Mutating an antibody Fv against an HTH gntR-type domain-containing protein

The target is an HTH gntR-type domain-containing protein, or possibly one domain of it.

Target sequence: MVPTEGNTVPPRYRYEQIADDLAERIASGEFAPGSKLPSRRELIEHYGVTEPVIDRAMQILRIKGITETLPGVGVFVAE

Starting Fv, numbered sequentially along each chain: VH: EVQLVESGGGLVQPGGSLRLSCAASGLTLSDNKMSWVRQAPGKGLEWVSVFESDNIKKNADSVKGRFTISRDNSKNTLYLQMNSLRAEDTAVYYCARAYKSSRLDVWGQGTTVTVSS VL: DIQMTQSPSSLSASVGDRVTITCRASQSIYNSLNWYQQKPGKAPKLLIYAASKLESGVPSRFSGSGSGTDFTLTISSLQPEDFAIYYCQEYSFLKSRYTFGPGTKVDIK

Predicted structure:
Amino acid sequence: MVPTEGNTVPPRYRYEQIADDLAERIASGEFAPGSKLPSRRELIEHYGVTEPVIDRAMQILRIKGITETLPGVGVFVAE
Amino acid sequence: EVQLVESGGGLVQPGGSLRLSCAASGLTLSDNKMSWVRQAPGKGLEWVSVFESDNIKKNADSVKGRFTISRDNSKNTLYLQMNSLRAEDTAVYYCARAYKSSRLDVWGQGTTVTVSS
Amino acid sequence: DIQMTQSPSSLSASVGDRVTITCRASQSIYNSLNWYQQKPGKAPKLLIYAASKLESGVPSRFSGSGSGTDFTLTISSLQPEDFAIYYCQEYSFLKSRYTFGPGTKVDIK
Repeated sequence: MVPTEGNTVPPRYRYEQIADDLAERIASGEFAPGSKLPSRRELIEHYGVTEPVIDRAMQILRIKGITETLPGVGVFVAE
Repeated sequence: EVQLVESGGGLVQPGGSLRLSCAASGLTLSDNKMSWVRQAPGKGLEWVSVFESDNIKKNADSVKGRFTISRDNSKNTLYLQMNSLRAEDTAVYYCARAYKSSRLDVWGQGTTVTVSS
Repeated sequence: DIQMTQSPSSLSASVGDRVTITCRASQSIYNSLNWYQQKPGKAPKLLIYAASKLESGVPSRFSGSGSGTDFTLTISSLQPEDFAIYYCQEYSFLKSRYTFGPGTKVDIK
């Protein structure tokens, strides 16, 4: 389902809302370039969602080039 | 022009209740994250509560269990329901926009709550 | 819980002076630190966000620096209208809360 802006706004998927929230926080400087984002467990707890939802949100950020993943180390804000 | 106007303050006895309102114009509350901040007479600023989304609402420990933040999108108004009020809740209460979830860039002028016997 | 401290608690300075105010967090907050100015009887006004970024409309004599636990607000040339109390404020994603420092009062001699 693709979000539509206007007088009627269809529901957005939870993972899209979470990706937008994290992107906003990164853009505002809450998480600086090159810094490590909270862990998957911390994000699950914060947003009150399941692991697949967080994984999908992080995939969106990675595809957009907003974050970079270092396997075994964590997810980082892109430079 | 973005404006936030607080109301609902007043004099109340300990144990009493008040509901503060924050009417917004020039912004849509459903698109924005909002916060309540208070300032006791002669004291510093103290964060009270934040409304990030219907799923993310948090209170400071000092008011947890007594205060409830809420929003009515049809009235474009943020609320703070304050129950079991104590003398230490006496303060000017500001509402503010939490822009980009990190900074309080728009503030109202505040409404005064006095909790006194 | 994060404790925020500010130093000094108050200061007096002359117009034209360079004024430096420090803010210290009890644990690393990276650059999640804002500065606010509050004049008597008024709501606070945002000056600096993300430790060092100047808010739109704020005079360029204000600057912020630091990261981690130690942060500084600098007024390069103090003006009469800069009489105010200055607050630092951290924000925490994981706790969904904000913590203000106790404030630094700046008086003009």

All structures and binding effects here are model predictions, not experimental findings.

Round 1. The first mutations are VH I56L + VH R103Y, in CDR-H2 and CDR-H3. The starting Fv has no reliable placement on the target, so neither old residue has a known partner. Binding-wise, the variant is predicted to be impaired. It is not reliably placed either, which leaves no contacts to explain the drop. The starting Fv remains the parent.

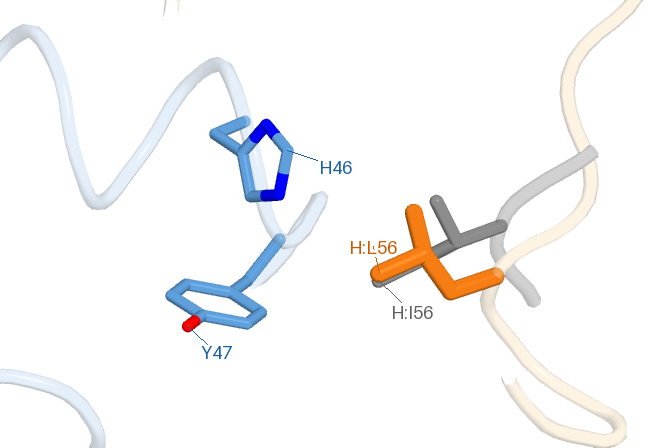
VH I56L near target H46 and Y47, with the old side chain gray, the new one orange and target residues blue. Throughout, dashed lines are the polar contacts of just the one model drawn; the text counts only contacts that most of the models share.

Round 2. VL Y30I + VL A50H removes an aromatic ring from CDR-L1 and adds one to CDR-L2, again at positions without defined contacts. My guess from the modelling is that the pair weakens binding. The pose stays too uncertain to say why, and both mutations are dropped.

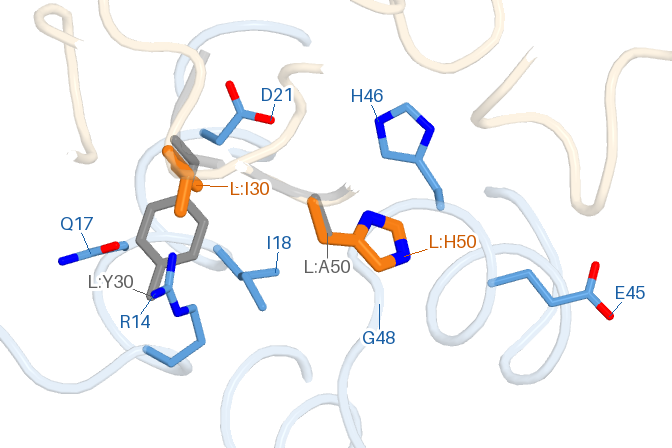
VL Y30I + VL A50H, with the parent overlaid on the variant's pose, near target R14, Q17, I18, D21, E45, H46 and G48.

Round 3. VH N55P + VL F93Y puts a proline into CDR-H2 and a hydroxyl on a CDR-L3 ring. The old residues have no assignable partners. With these introduced, predicted affinity for the target falls. There is still no dependable interface to interpret, and the parent stands.

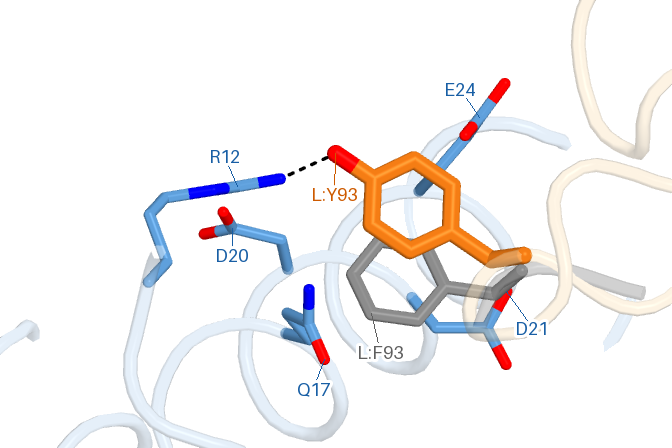
VL F93Y, with the parent overlaid on the variant's pose, near target R12, Q17, D20, D21 and E24.

Round 4. VH I56L + VL Y91H pairs the CDR-H2 leucine with a smaller, more polar ring in CDR-L3, still in a parent without defined contacts. Predicted binding of the target improves, and this variant becomes the parent. A credible pose appears, with VH L56 against target Y47 on a helix and VL H91 against target E30 in a loop. Leucine is a reasonable partner for an aromatic ring, and histidine for a carboxylate. Since the leucine gave no such pose in round 1, its companion mutation seems to matter, but neither has been tested alone.

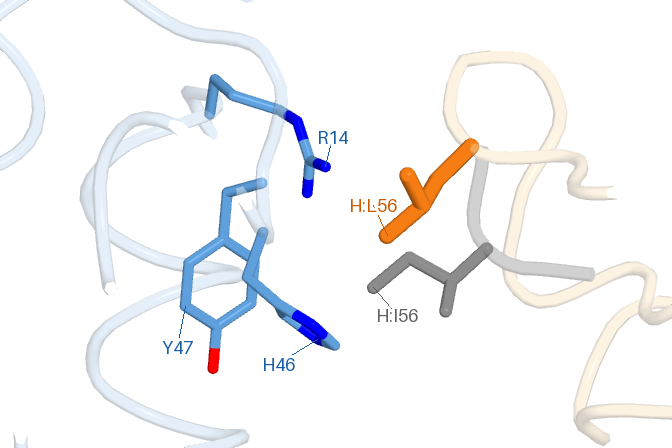
VH I56L beside target R14, H46 and Y47.

Round 5. VH K100G removes a CDR-H3 lysine that only grazes target E24. Binding-wise, the computed result is an impairment, and the lysine stays. The glycine backbone hydrogen-bonds to target E24, while VH K33 and VH E52 gain salt bridges to target E24 and R25, respectively. However, VL Y30 leaves target F31 and P38 for A32, and VL N31 loses a backbone hydrogen bond to target E30. The new polar contacts probably fail to repay this disturbance of CDR-L1.

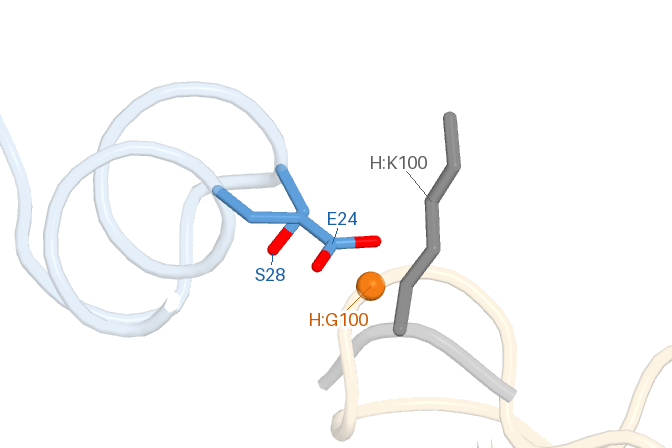
VH K100G beside target E24 and S28.

Round 6. VH E52H + VH L56N changes CDR-H2, where the glutamate brushes target H46 and the leucine rests against target Y47. My guess, given the prediction, is that this weakens binding severely. The pose is no longer trustworthy, and the parent is kept. Losing the acidic charge or the hydrophobic contact could be responsible, but the effects cannot be separated.

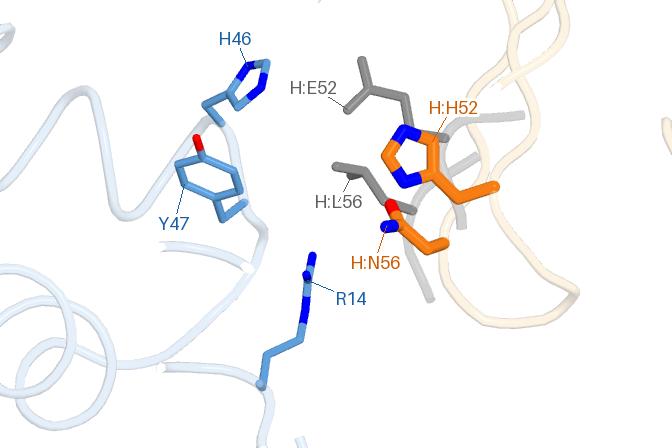
VH E52H + VH L56N, with the variant overlaid on the parent's pose, near target R14, H46 and Y47.

Round 7. In VH S102A + VL I29K, the CDR-H3 serine hydrogen-bonds to target R25, while the CDR-L1 isoleucine has no persistent target contact. With both introduced, modelled affinity rises, giving a new parent. The alanine just brushes target E30, and the lysine makes no lasting contact. Elsewhere, VH K100 settles against target E24, VL Y30 gains target L37, and VL F93 forms a backbone hydrogen bond to target H46. VH L56 leaves target Y47, and VL N31 loses its bonds to target G29 and E30. The benefit looks indirect, perhaps a better seating of the VL loops, and cannot be assigned to either mutation.

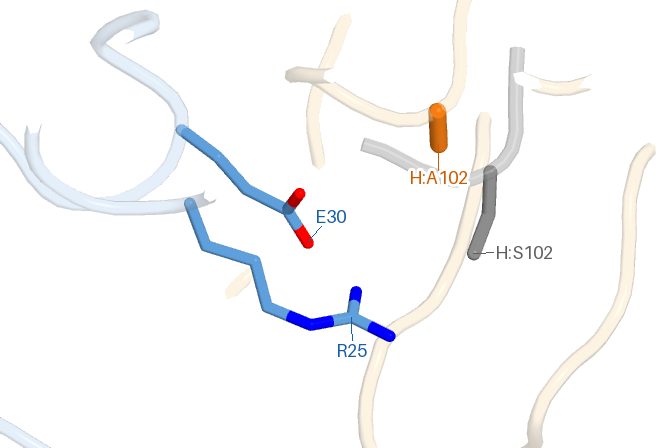
VH S102A beside target R25 and E30.

Round 8. VH K100G returns, in a parent whose lysine now lies against target E24. Computed binding of the target improves, and the glycine is carried forward. It touches target E24, S28 and E30 only lightly, so direct contacts hardly explain the gain. Unlike in round 5, no loss of CDR-L1 contacts accompanies it. Perhaps a smaller, more flexible CDR-H3 helps only when the neighboring loops can hold their positions.

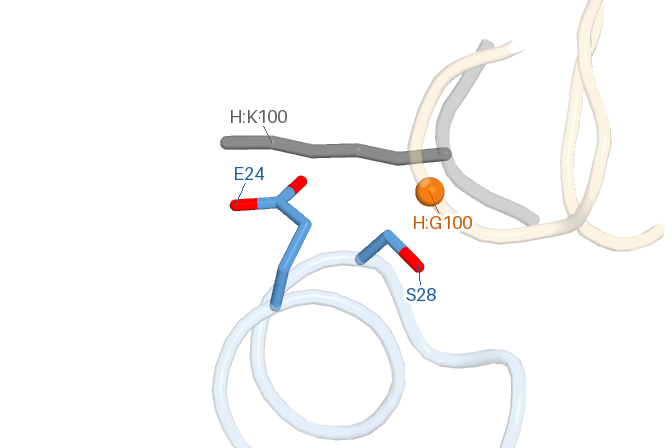
VH K100G beside target E24 and S28.

Round 9. VH S101F + VL Y49W enlarges a CDR-H3 serine that grazes target E30 and a framework tyrosine that lies against target S28. Binding-wise, the variant is expected to be impaired, so it is set aside. The phenylalanine covers target S28, G29 and E30, but the tryptophan has no stable contact. The pose shifts, with VH L56 losing target H46 and VL Y30 gaining a hydrogen bond to the backbone of target K36. I suspect the combined bulk around target S28 displaces the Fv.

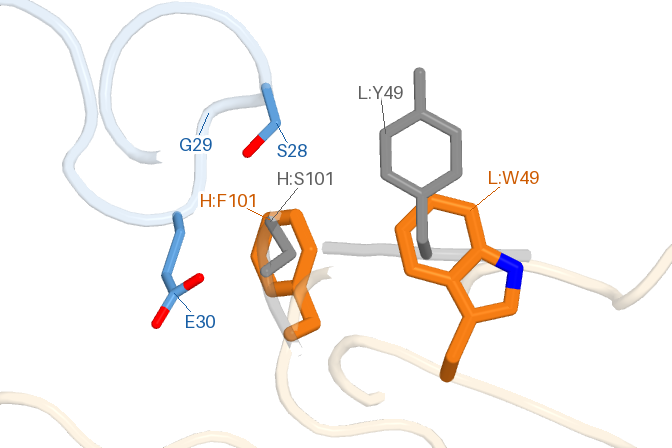
VH S101F + VL Y49W beside target S28, G29 and E30.

Round 10. VH Y99K replaces a CDR-H3 ring that rests against target E24. My guess from the model is that it leaves binding about unchanged, and the parent keeps its tyrosine. The lysine forms a salt bridge with that glutamate. Charge pairing costs some desolvation, so it may simply be an even trade for the ring's packing.

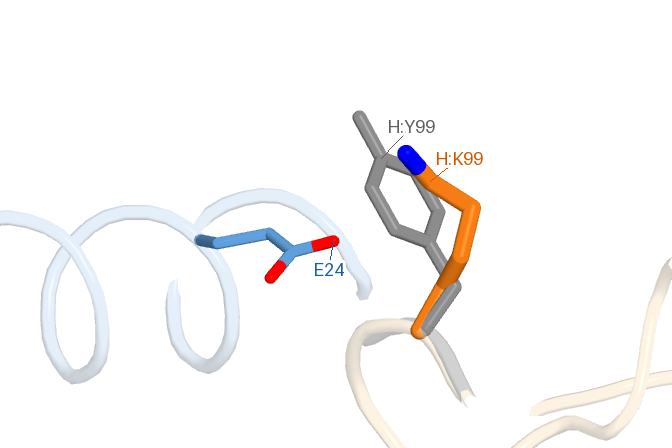
VH Y99K beside target E24.

Round 11. VL Y49S + VL S96F alters the tyrosine against target S28 and a CDR-L3 serine that hydrogen-bonds to target H46. With these introduced, predicted affinity falls, and neither is retained. The new serine no longer holds onto the target, and the phenylalanine trades the hydrogen bond for packing against target H46. VL H91 gains a hydrogen bond to target R25, but VH L56 loses target H46, possibly crowded out. Both replacements of VL Y49 have lost the target S28 contact, suggesting that tyrosine fits best, though neither came alone.

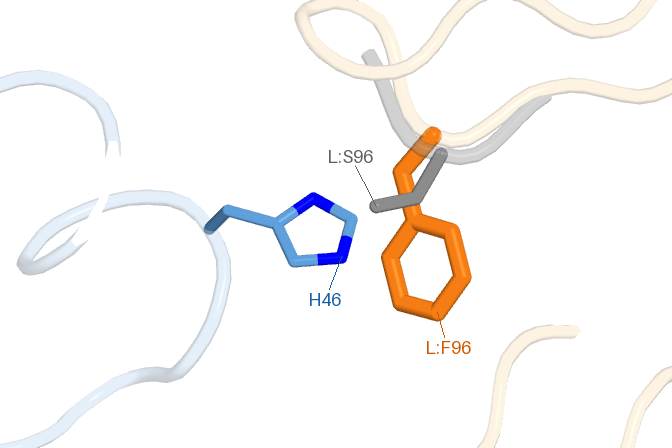
VL S96F beside target H46.

Round 12. VL Y30L + VL S32Y changes CDR-L1. The old tyrosine nestles against target F31, L37 and P38 and hydrogen-bonds to the backbone of target L37, whereas the serine only skims target E30. Modelled binding of the target deteriorates sharply, and the parent stands. The leucine makes no lasting contact, while the new tyrosine lies on target G29 and E30. Leucine has neither the reach nor the hydroxyl of tyrosine, which likely costs an anchor, although the added bulk at VL 32 may contribute.

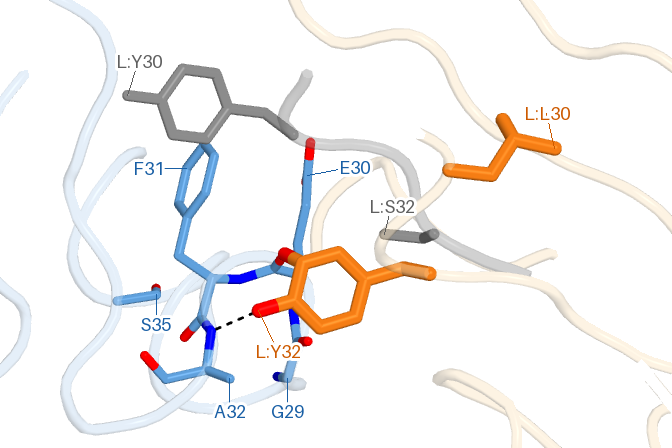
VL Y30L + VL S32Y, with the parent overlaid on the variant's pose, near target G29, E30, F31, A32 and S35.

Round 13. In VL K53S + VL H91R, the CDR-L2 lysine lies against target S28 and hydrogen-bonds to its backbone, while the histidine lightly touches target R25 and E30. Binding-wise, the prediction is an impairment, so both are discarded. The serine loses contact, and the arginine forms a salt bridge with target E30 but also approaches the like-charged target R25. VH Y99 and VH R103 pick up target S28, and VL S32 picks up target E30. Meanwhile, VL Y30 and VL S96 lose their hydrogen bonds and VL F93 loses target Y47. Those losses and the repulsion plausibly outweigh the gains.

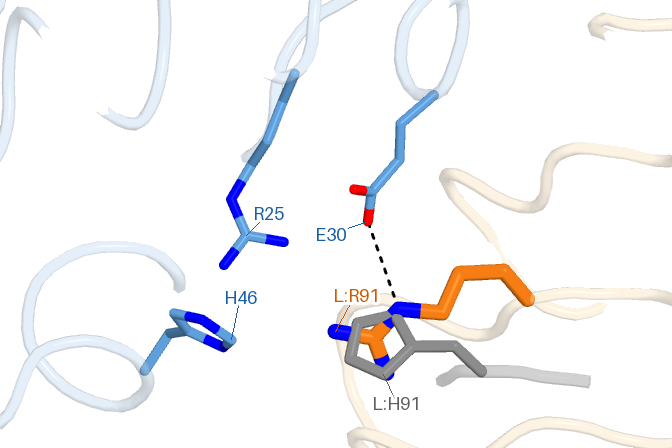
VL H91R beside target R25, E30 and H46.

Round 14. VH K33E + VH S53I changes a CDR-H1 lysine that forms a salt bridge with target D21, close to target R25, and a CDR-H2 serine that hydrogen-bonds to target R14. My guess from the computation is that this greatly weakens binding. No reliable pose remains, and the parent is kept. Glutamate would repel target D21 and isoleucine cannot replace the serine's hydrogen bond, so either could be the cause.

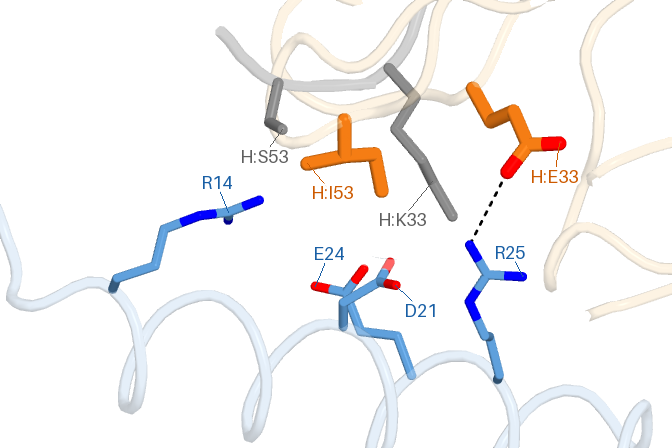
VH K33E + VH S53I near target R14, D21, E24 and R25.

Round 15. VH S101D adds a negative charge where the serine grazes target E30. With it introduced, predicted affinity falls steeply, and the serine stays. The aspartate makes the same marginal contact, so the contacts alone say little. Repulsion from target E30 is the likely reason, since charges act without close packing.

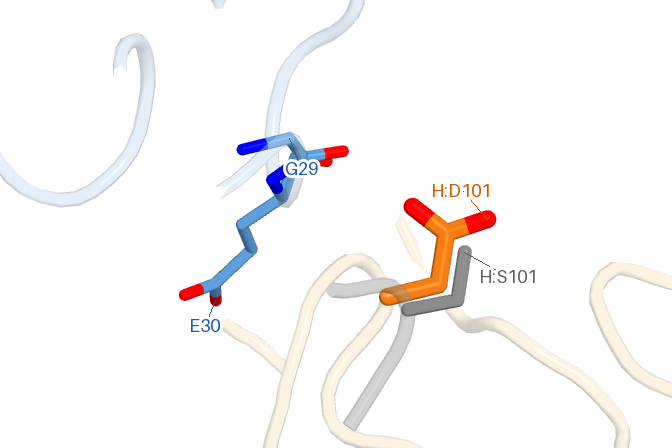
VH S101D, with the parent overlaid on the variant's pose, near target G29 and E30.

The best design is the round 8 variant, carrying VH I56L + VH K100G + VH S102A and VL I29K + VL Y91H. It is predicted to bind far better than the starting Fv, with moderate confidence in its interface.

Final Fv: VH: EVQLVESGGGLVQPGGSLRLSCAASGLTLSDNKMSWVRQAPGKGLEWVSVFESDNLKKNADSVKGRFTISRDNSKNTLYLQMNSLRAEDTAVYYCARAYGSARLDVWGQGTTVTVSS VL: DIQMTQSPSSLSASVGDRVTITCRASQSKYNSLNWYQQKPGKAPKLLIYAASKLESGVPSRFSGSGSGTDFTLTISSLQPEDFAIYYCQEHSFLKSRYTFGPGTKVDIK

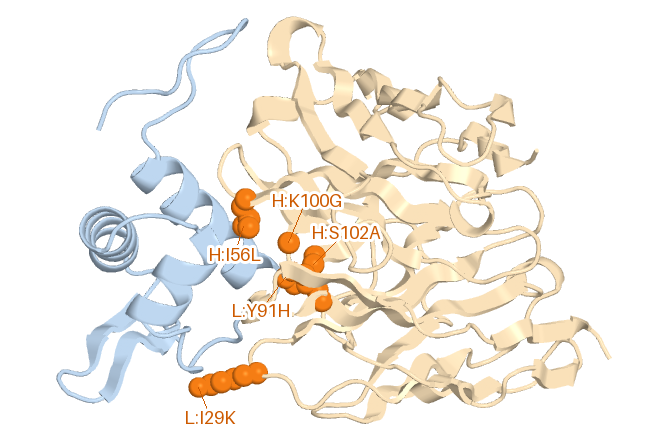
The final complex, with the target pale blue, the Fv pale orange and side chains that differ from the start shown as orange spheres.

The predictions favor aromatic residues on the target's hydrophobic patch. VL F93 lies among target R25, F31, P38, L43, H46 and Y47, and VL Y30 combines packing on the target F31, L37 and P38 loop with a backbone hydrogen bond. Leucines at VH 56 and VL 94 cover target H46 and E42, respectively, and a small hydroxyl at VL S96 bonds to target H46.

Along the target's charged helix, the models favor complementary partners: VH S53 for target R14, VH K33 for target D21 and VH E52 for target R25. Either tyrosine or lysine at VH 99 serves target E24, while VL Y49 and VL K53 hold target S28. In this pose, VH 100 to 102 appear best kept small and uncharged. The clearest thing to avoid is an acid at VH 101, beside target E30. Evidence from paired mutations also argues against extra bulk around target S28 to E30, arginine at VL 91, and giving up VL Y30 or the polar contacts of CDR-H1 and CDR-H2.